Target, an NmrA-like domain-containing protein from Mycobacterium: MALSVVGAQVMPDSGYNTAKAAQENLIKNSGRPYSIVRATPFYEFALGLADSATDGDVVRLPPALFRPIAADDVATAVARAAVARPTNAVLEIAGPEAMGMDDFVRLGLAANGDQRRVVTDAQAPYFGAVIDDHTLAPDETATIFATRYSDWIDADSSRRI

Starting binder, a nanobody (VHH): QVQLVESGGGLVQTGDSLRLSCAASGRTLSLMAMGWFRQAPGKERELVAAIIIALGITYYADFAKGRFTISRDNAKNMLYLRMSSLKPEDTAVYYCAAGIGPDGGTDPEDMNYWGQGTQVTVSS

Modelled complex:
Amino acid sequence: MALSVVGAQVMPDSGYNTAKAAQENLIKNSGRPYSIVRATPFYEFALGLADSATDGDVVRLPPALFRPIAADDVATAVARAAVARPTNAVLEIAGPEAMGMDDFVRLGLAANGDQRRVVTDAQAPYFGAVIDDHTLAPDETATIFATRYSDWIDADSSRRI
Amino acid sequence: QVQLVESGGGLVQTGDSLRLSCAASGRTLSLMAMGWFRQAPGKERELVAAIIIALGITYYADFAKGRFTISRDNAKNMLYLRMSSLKPEDTAVYYCAAGIGPDGGTDPEDMNYWGQGTQVTVSS
Repeated sequence: MALSVVGAQVMPDSGYNTAKAAQENLIKNSGRPYSIVRATPFYEFALGLADSATDGDVVRLPPALFRPIAADDVATAVARAAVARPTNAVLEIAGPEAMGMDDFVRLGLAANGDQRRVVTDAQAPYFGAVIDDHTLAPDETATIFATRYSDWIDADSSRRI
Repeated sequence: QVQLVESGGGLVQTGDSLRLSCAASGRTLSLMAMGWFRQAPGKERELVAAIIIALGITYYADFAKGRFTISRDNAKNMLYLRMSSLKPEDTAVYYCAAGIGPDGGTDPEDMNYWGQGTQVTVSS
């Protein structure tokens, strides 16, 4: 069982995602039984995404829609795949809500008391690639998990106190 | 900005144990992955062990399995590598690294921050 990222196969200008795509292809072509779980970006990623896009005190991000997912839901999917027979296939998983990447980070920064200002820019790179509403969209057969971002934020804030 | 500072390297003999430490400071809440990498003279930098932070999943290179243990203390922002049954071929500069990628990727290309490294030398 291997973990990958939704959209990796369609971002040739992204070094990160190109490396993920190459890893998937090596696994698929290995001749060994496999299961690949592709996850959308984790809710926990919001601060890392902000850091990747920070110039001074400004965070520049595209409004591209994506469906981020709680890491606990990813862990559930990974655990299920690890005990199951290999599928020789890719299973995509995603969170319940489509949201703009700019708004995702606005909420994440606010929840952490981070004062950086998010500026929407459709041309802002995402790990080196320009993205749109289709680039990070999960497969229509993807398994959708139930943890909403607002509920995750509330639970996460309680753990930090 | 994250800063990583390694410690605990040194000269040891075959069969010895050693614990490496990595102190992380700065925006450590942004980190999605941390790991130990090593580079021997004339060789490429290679994964030793890594953690996907949000999942708690650990990975080990084949040479490290059964001999090395990676662990993390979230409260202290510390990453550790306990190395046992050391061999001369374990001689290398050991680097702490950390990444901010969307899934906590643990390959060298996924890492955004690197320490300066600490030398481990294992004599026969």

The site combines a nonpolar stretch around target Phe42 and Phe45 with two charged areas, one at Lys20 and one at Asp51 and Arg116. At the start, the binder's CDR1 lies by Asp51, CDR2 meets Phe42, and CDR3 reaches across to Tyr16 and Lys20. Nanobody numbering is sequential, so it may differ from standard antibody schemes. All structures and effects here are computed, and none has been confirmed by experiment.

Seemingly, the Ser30Met/Tyr113Arg variant has much lower predicted affinity than the parent sequence (the best design up to that point). In CDR1, Ser30 rests on target Leu47 and hydrogen-bonds to Asp51. Methionine lies against Gly48 and Asp51 but has no hydroxyl to offer, and binder Arg27 also loses its salt bridge to Asp51. In CDR3, Tyr113 only grazes Asp51, and arginine finds no stable partner. Losing both polar links to that carboxylate is a plausible cause.

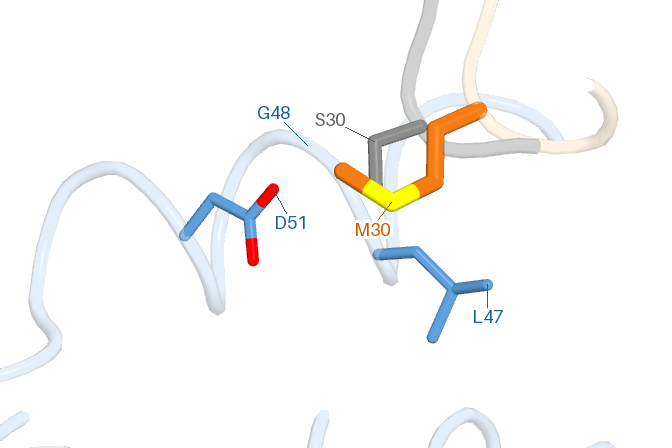
Ser30Met beside target Leu47, Gly48 and Asp51, with the old side chain in gray, the new one in orange and target residues in blue. These views use one predicted model apiece and draw its polar contacts as dashes; a bond that most other predictions lack is treated as absent in the text.

Predicted binding after Ile52Met/Leu55Tyr is sharply reduced. Both positions are in CDR2, where Ile52 brushes target Leu3 and Leu55 sits in a nonpolar patch made of Phe42, Ala71, Val74 and Ala75. Tyrosine may be too bulky for that patch, but the variant cannot be placed reliably on the target, so there are no new contacts to inspect.

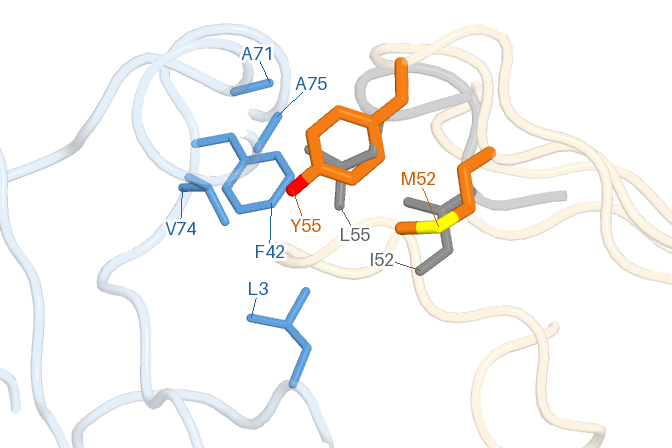
Leu55Tyr and Ile52Met with target Leu3, Phe42, Ala71, Val74 and Ala75.

The modeled complex suggests that Leu29Ser/Asp107Glu tightens binding. Leu29 in CDR1 skims target Leu47 and Asn112, and serine keeps only the light touch on Leu47. In CDR3, Asp107 has no consistent partner, whereas the longer glutamate just reaches target Gln23. Binder Pro102 also picks up Val5. These small shifts don't clearly explain the gain. Both changes join the parent sequence.

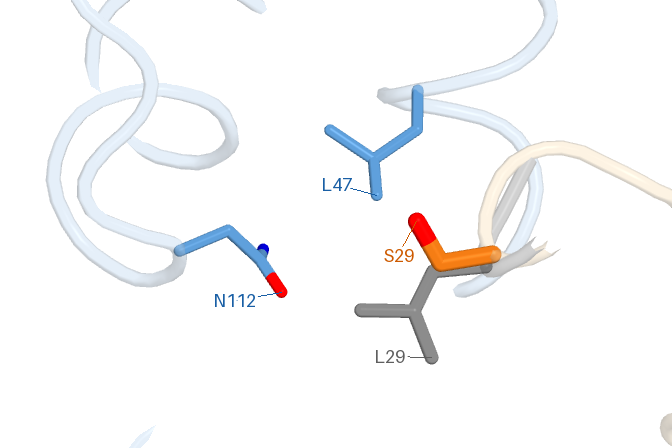
Leu29Ser near target Leu47 and Asn112.

Let's talk about Met34Val/Asp103Ile, which is predicted to help binding. Position 34 in CDR1 stays off the target with either residue. In CDR3, Asp103 hydrogen-bonds to target Tyr16 and pairs with Lys20, but it also lies against nonpolar Val5 and Phe42. Isoleucine gives up those polar bonds, and the backbone bond from binder Gly105 to Tyr16 goes too. In return it covers Leu3, Ser4, Val5 and Phe42. A hydrocarbon probably suits this greasy surface better than a carboxylate, though Val34 could contribute indirectly. Both changes are kept.

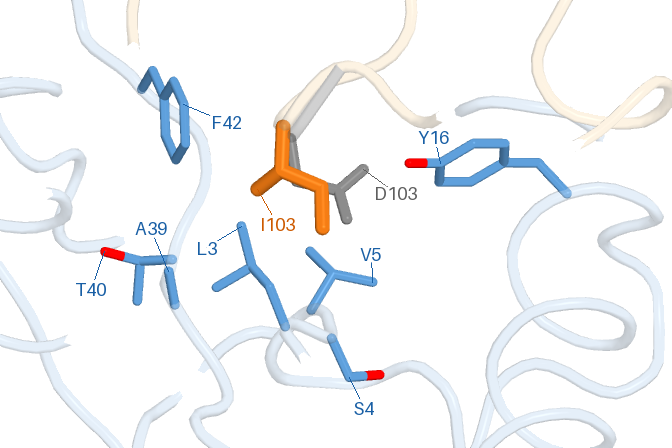
Asp103Ile among target Leu3, Ser4, Val5, Tyr16 and Phe42.

Ile52Asn/Asp110Leu strengthens predicted binding. Ile52 has no lasting contact in this parent, and asparagine just brushes target Phe42. Asp110 in CDR3 lies on Tyr16 and has by now paired with Lys20. Leucine stays on the ring, while binder Glu107 takes over the Lys20 salt bridge and hydrogen-bonds to Gln23. Binder Glu109 eases off Ala19. The likely benefit is a better division of labor, with a nonpolar group on the aromatic ring and a flexible acid on the lysine. Both changes carry forward.

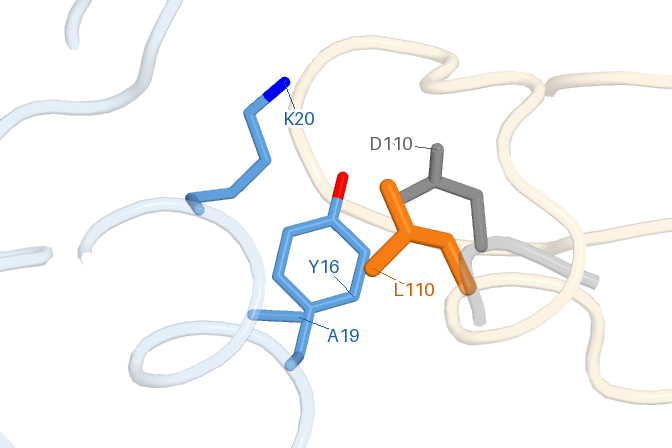
Asp110Leu beside target Tyr16, Ala19 and Lys20.

The Gly101Phe/Ile103Asp variant appears to bind far more weakly in the model. In CDR3, phenylalanine turns the faint contacts of Gly101 into real packing against target Tyr16 and Phe127. Asp103 regains its bonds to Tyr16 and Lys20 but lets go of Leu3, Ser4 and Phe42, and binder Glu107 loses Lys20. The two acids may compete for one lysine, and replacing glycine may also strain the loop. The parent sequence stays.

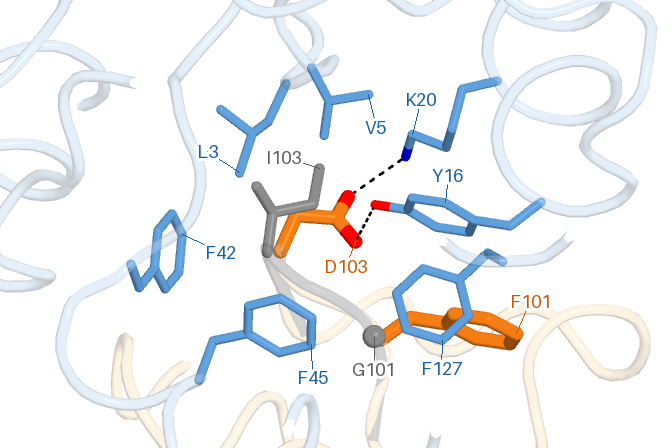
Ile103Asp and Gly101Phe with target Leu3, Val5, Tyr16, Lys20, Phe42 and Phe127.

After Ser30Thr/Leu55Tyr, predicted binding drops steeply. Threonine touches target Leu47 and Gly48 but, despite its hydroxyl, misses the hydrogen bond to Asp51. Tyr55 keeps the leucine's partners and adds Leu3, while binder Arg27 slips off Arg116 and Ile100 off Ser52. The extra bulk may shift how the nanobody sits, though the two changes can't be separated.

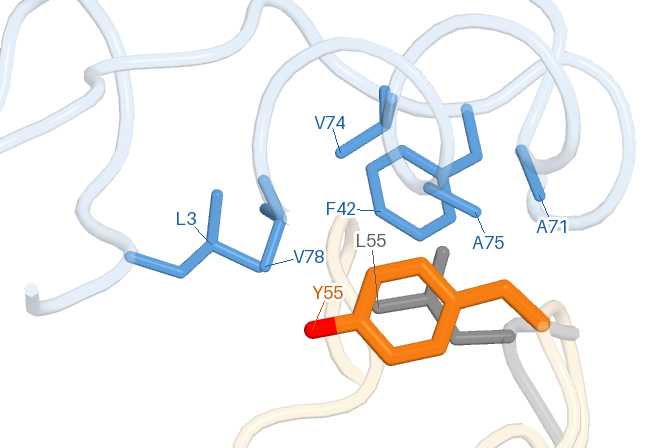
Leu55Tyr against target Leu3, Phe42, Ala71, Val74 and Ala75.

The modeled complex suggests that Arg27Gln/Ser30Arg loosens binding. Arg27 in CDR1 forms a salt bridge with target Asp51 and lies against Arg116 despite their like charges, as flat guanidinium groups can. Glutamine only grazes Asp51. Arg30 supplies a replacement bridge, also close to Arg116, but the serine's hydrogen bond is gone and binder Ile100 leaves Gly48 and Ser52. The position of the charge seems to matter.

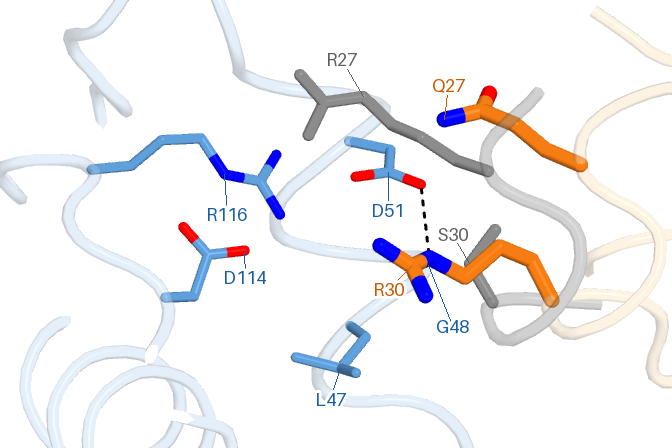
Ser30Arg and Arg27Gln near target Leu47, Asp51 and Arg116.

Take Ser29Trp/Leu55Tyr, which is expected to hurt binding badly. Trp29 makes only glancing contact with target Leu47, Arg160 and Ile161, and binder Arg72 now meets Ile161. Tyr55 gains Leu3 but loses Val74, and binder Arg27 again leaves Arg116. Tyr55 has now accompanied large losses with three different partner changes, which suggests that the patch prefers leucine's compact shape.

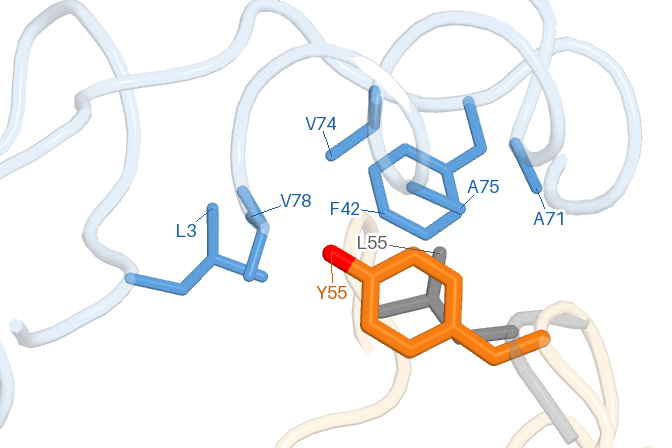
Leu55Tyr with target Leu3, Phe42, Ala71, Val74 and Ala75.

Arg27Glu/Met32Trp greatly weakens predicted binding. No trustworthy binding geometry emerges, so only the old contacts can guide us. Glutamate would put a negative charge where Arg27 pairs with target Asp51. Tryptophan would put a rigid double ring where Met32, also in CDR1, fits against Phe42, Glu44 and Phe45. Either could be disruptive.

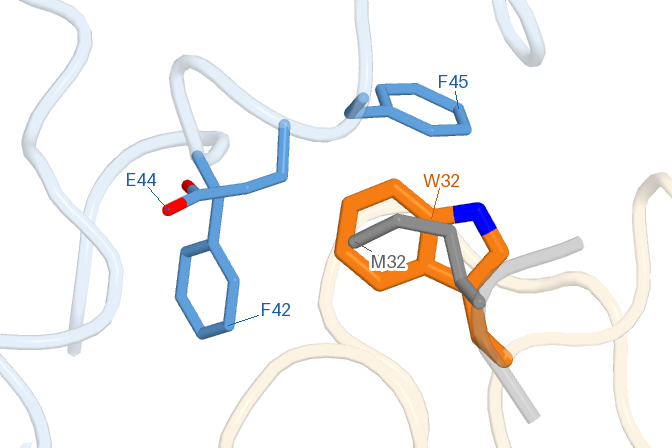
Met32Trp with target Phe42, Glu44 and Phe45.

Seemingly, Asn52Gly/Gly104Asn leaves predicted affinity far below that of the parent sequence. Gly52 gives up a slight touch on target Phe42. In CDR3, Gly104 skims Tyr16, and asparagine adds only marginal contacts with Leu3, Lys20 and Phe42. Binder Ile100 gains Asp51. The contacts don't account for so large a drop, though moving glycines could alter the shapes of both loops.

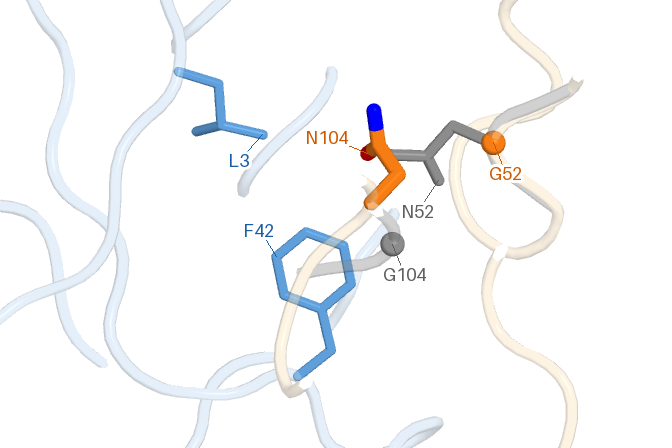
Gly104Asn and Asn52Gly near target Leu3 and Phe42.

Modeled binding after Met32Trp/Tyr113His is much reduced. Trp32 keeps target Glu44 and Phe45 but loses Phe42, and His113 drops the tyrosine's faint contact with Asp51. Binder Ala54 also comes off Glu44, and Arg27 off Arg116. Both Trp32 variants fare poorly, consistent with this spot favoring a slim, flexible side chain.

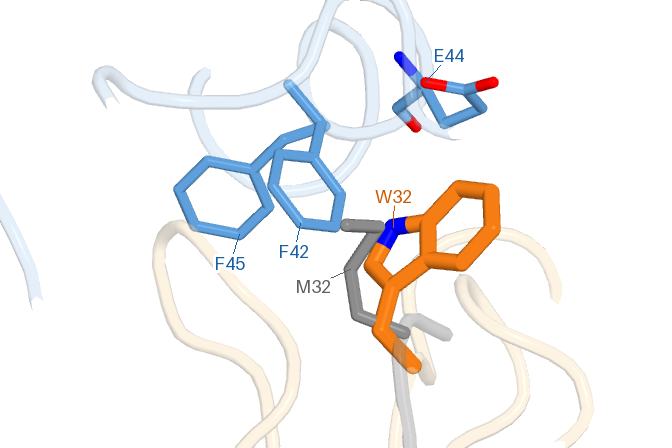
Met32Trp against target Phe42, Glu44 and Phe45.

The modeled complex points to looser binding for Ser30Tyr/Glu109Asp. Tyr30 still rests on target Leu47 but makes no hydrogen bond to Asp51, and binder Arg27 parts from Arg116. Position 109 in CDR3 only brushes Ala19 with either acid, so position 30 is the likelier cause. Tyrosine probably holds its hydroxyl too far out.

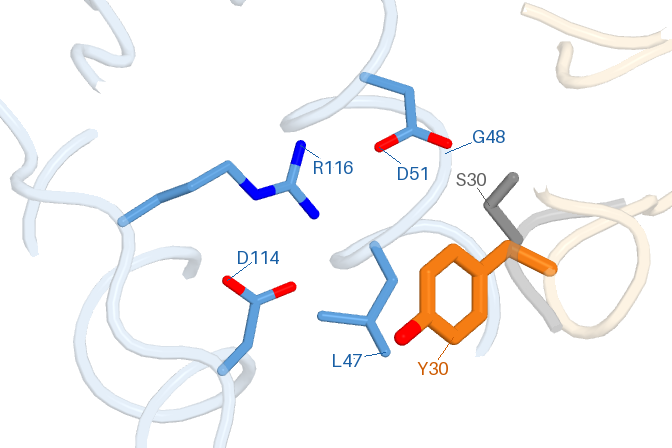
Ser30Tyr near target Leu47, Asp51 and Arg116.

Consider Arg27Lys/Ala54Met, which is predicted to hurt binding heavily. Lysine keeps the salt bridge to target Asp51 and remains near the charge of Arg116, but loses arginine's packing against both. In CDR2, Met54 meets Phe42 and Glu44 just as alanine does, gaining no partner for its added bulk. Either the lost guanidinium or crowding at 54 could be responsible.

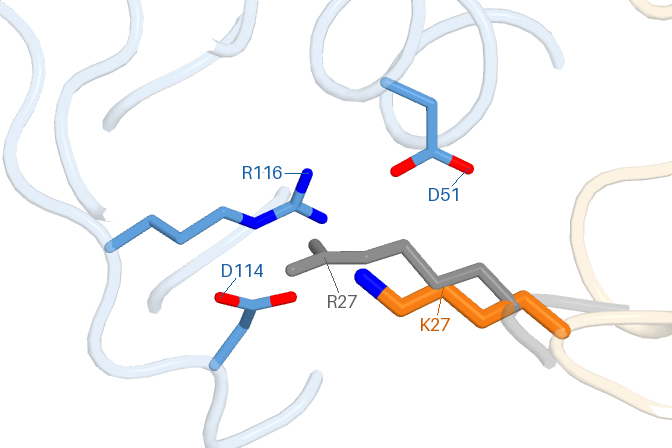
Arg27Lys near target Asp51, Asp114 and Arg116.

Ser29Asp/Ser30Arg weakens predicted binding. Asp29 loses the serine's light touch on target Leu47. Arg30 lies along Leu47 and Gly48 and bridges to Asp51, but brings another positive charge near Arg116. Binder Arg27 leaves Arg116, and Ile100 leaves Gly48 and Ser52, as it does in the other Arg30 variant. The long side chain may be displacing its neighbors.

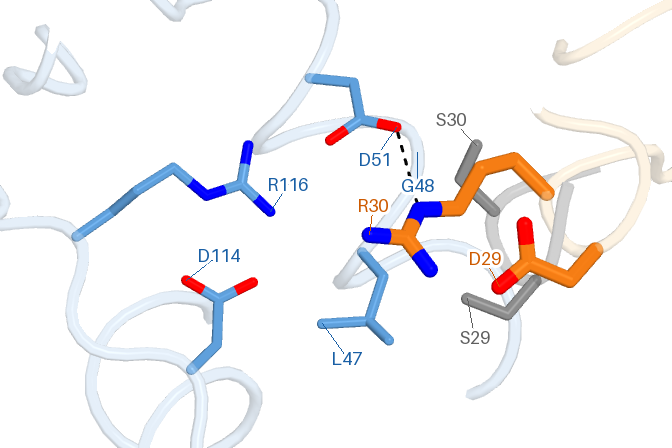
Ser30Arg and Ser29Asp near target Leu47, Gly48, Asp51 and Arg116.

The best design overall carries Leu29Ser/Met34Val/Ile52Asn/Asp103Ile/Glu107 in place of Asp107, together with Asp110Leu. It has a confidently modeled interface and is predicted to bind far better than the starting nanobody.

Final sequence: QVQLVESGGGLVQTGDSLRLSCAASGRTSSLMAVGWFRQAPGKERELVAAINIALGITYYADFAKGRFTISRDNAKNMLYLRMSSLKPEDTAVYYCAAGIGPIGGTEPELMNYWGQGTQVTVSS

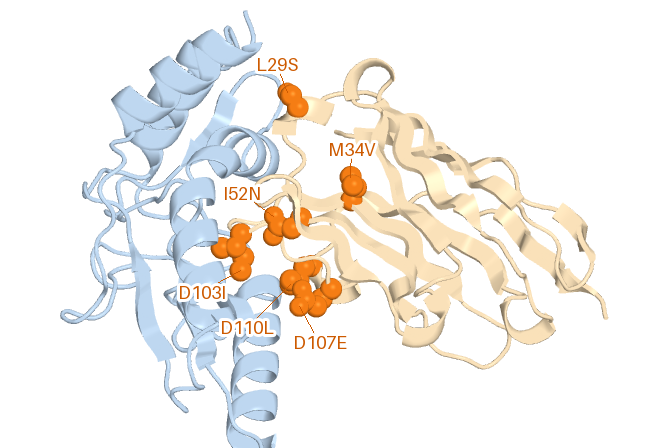
The whole final complex, with the target in pale blue, the binder in pale orange and side chains that differ from the start as orange spheres.

The predictions favor a binder that surrounds target Phe42 with modestly sized nonpolar side chains: Met32, Ala54, Leu55, Ile103 and Pro102, the last also making a backbone hydrogen bond to it. Binder Ile100 covers Gly48 and Ser52, and Leu110 covers Tyr16. Polar groups do best in specific places, with Arg27 and the small hydroxyl of Ser30 at target Asp51, and Glu107 at Lys20 and Gln23.

Because changes come in pairs, individual preferences remain inferences. Even so, the predictions argue against large aromatics at binder positions 32 and 55, an acid at 103, and replacing Arg27 or Ser30, even with close relatives. They also suggest caution with the CDR3 glycines at 101 and 104.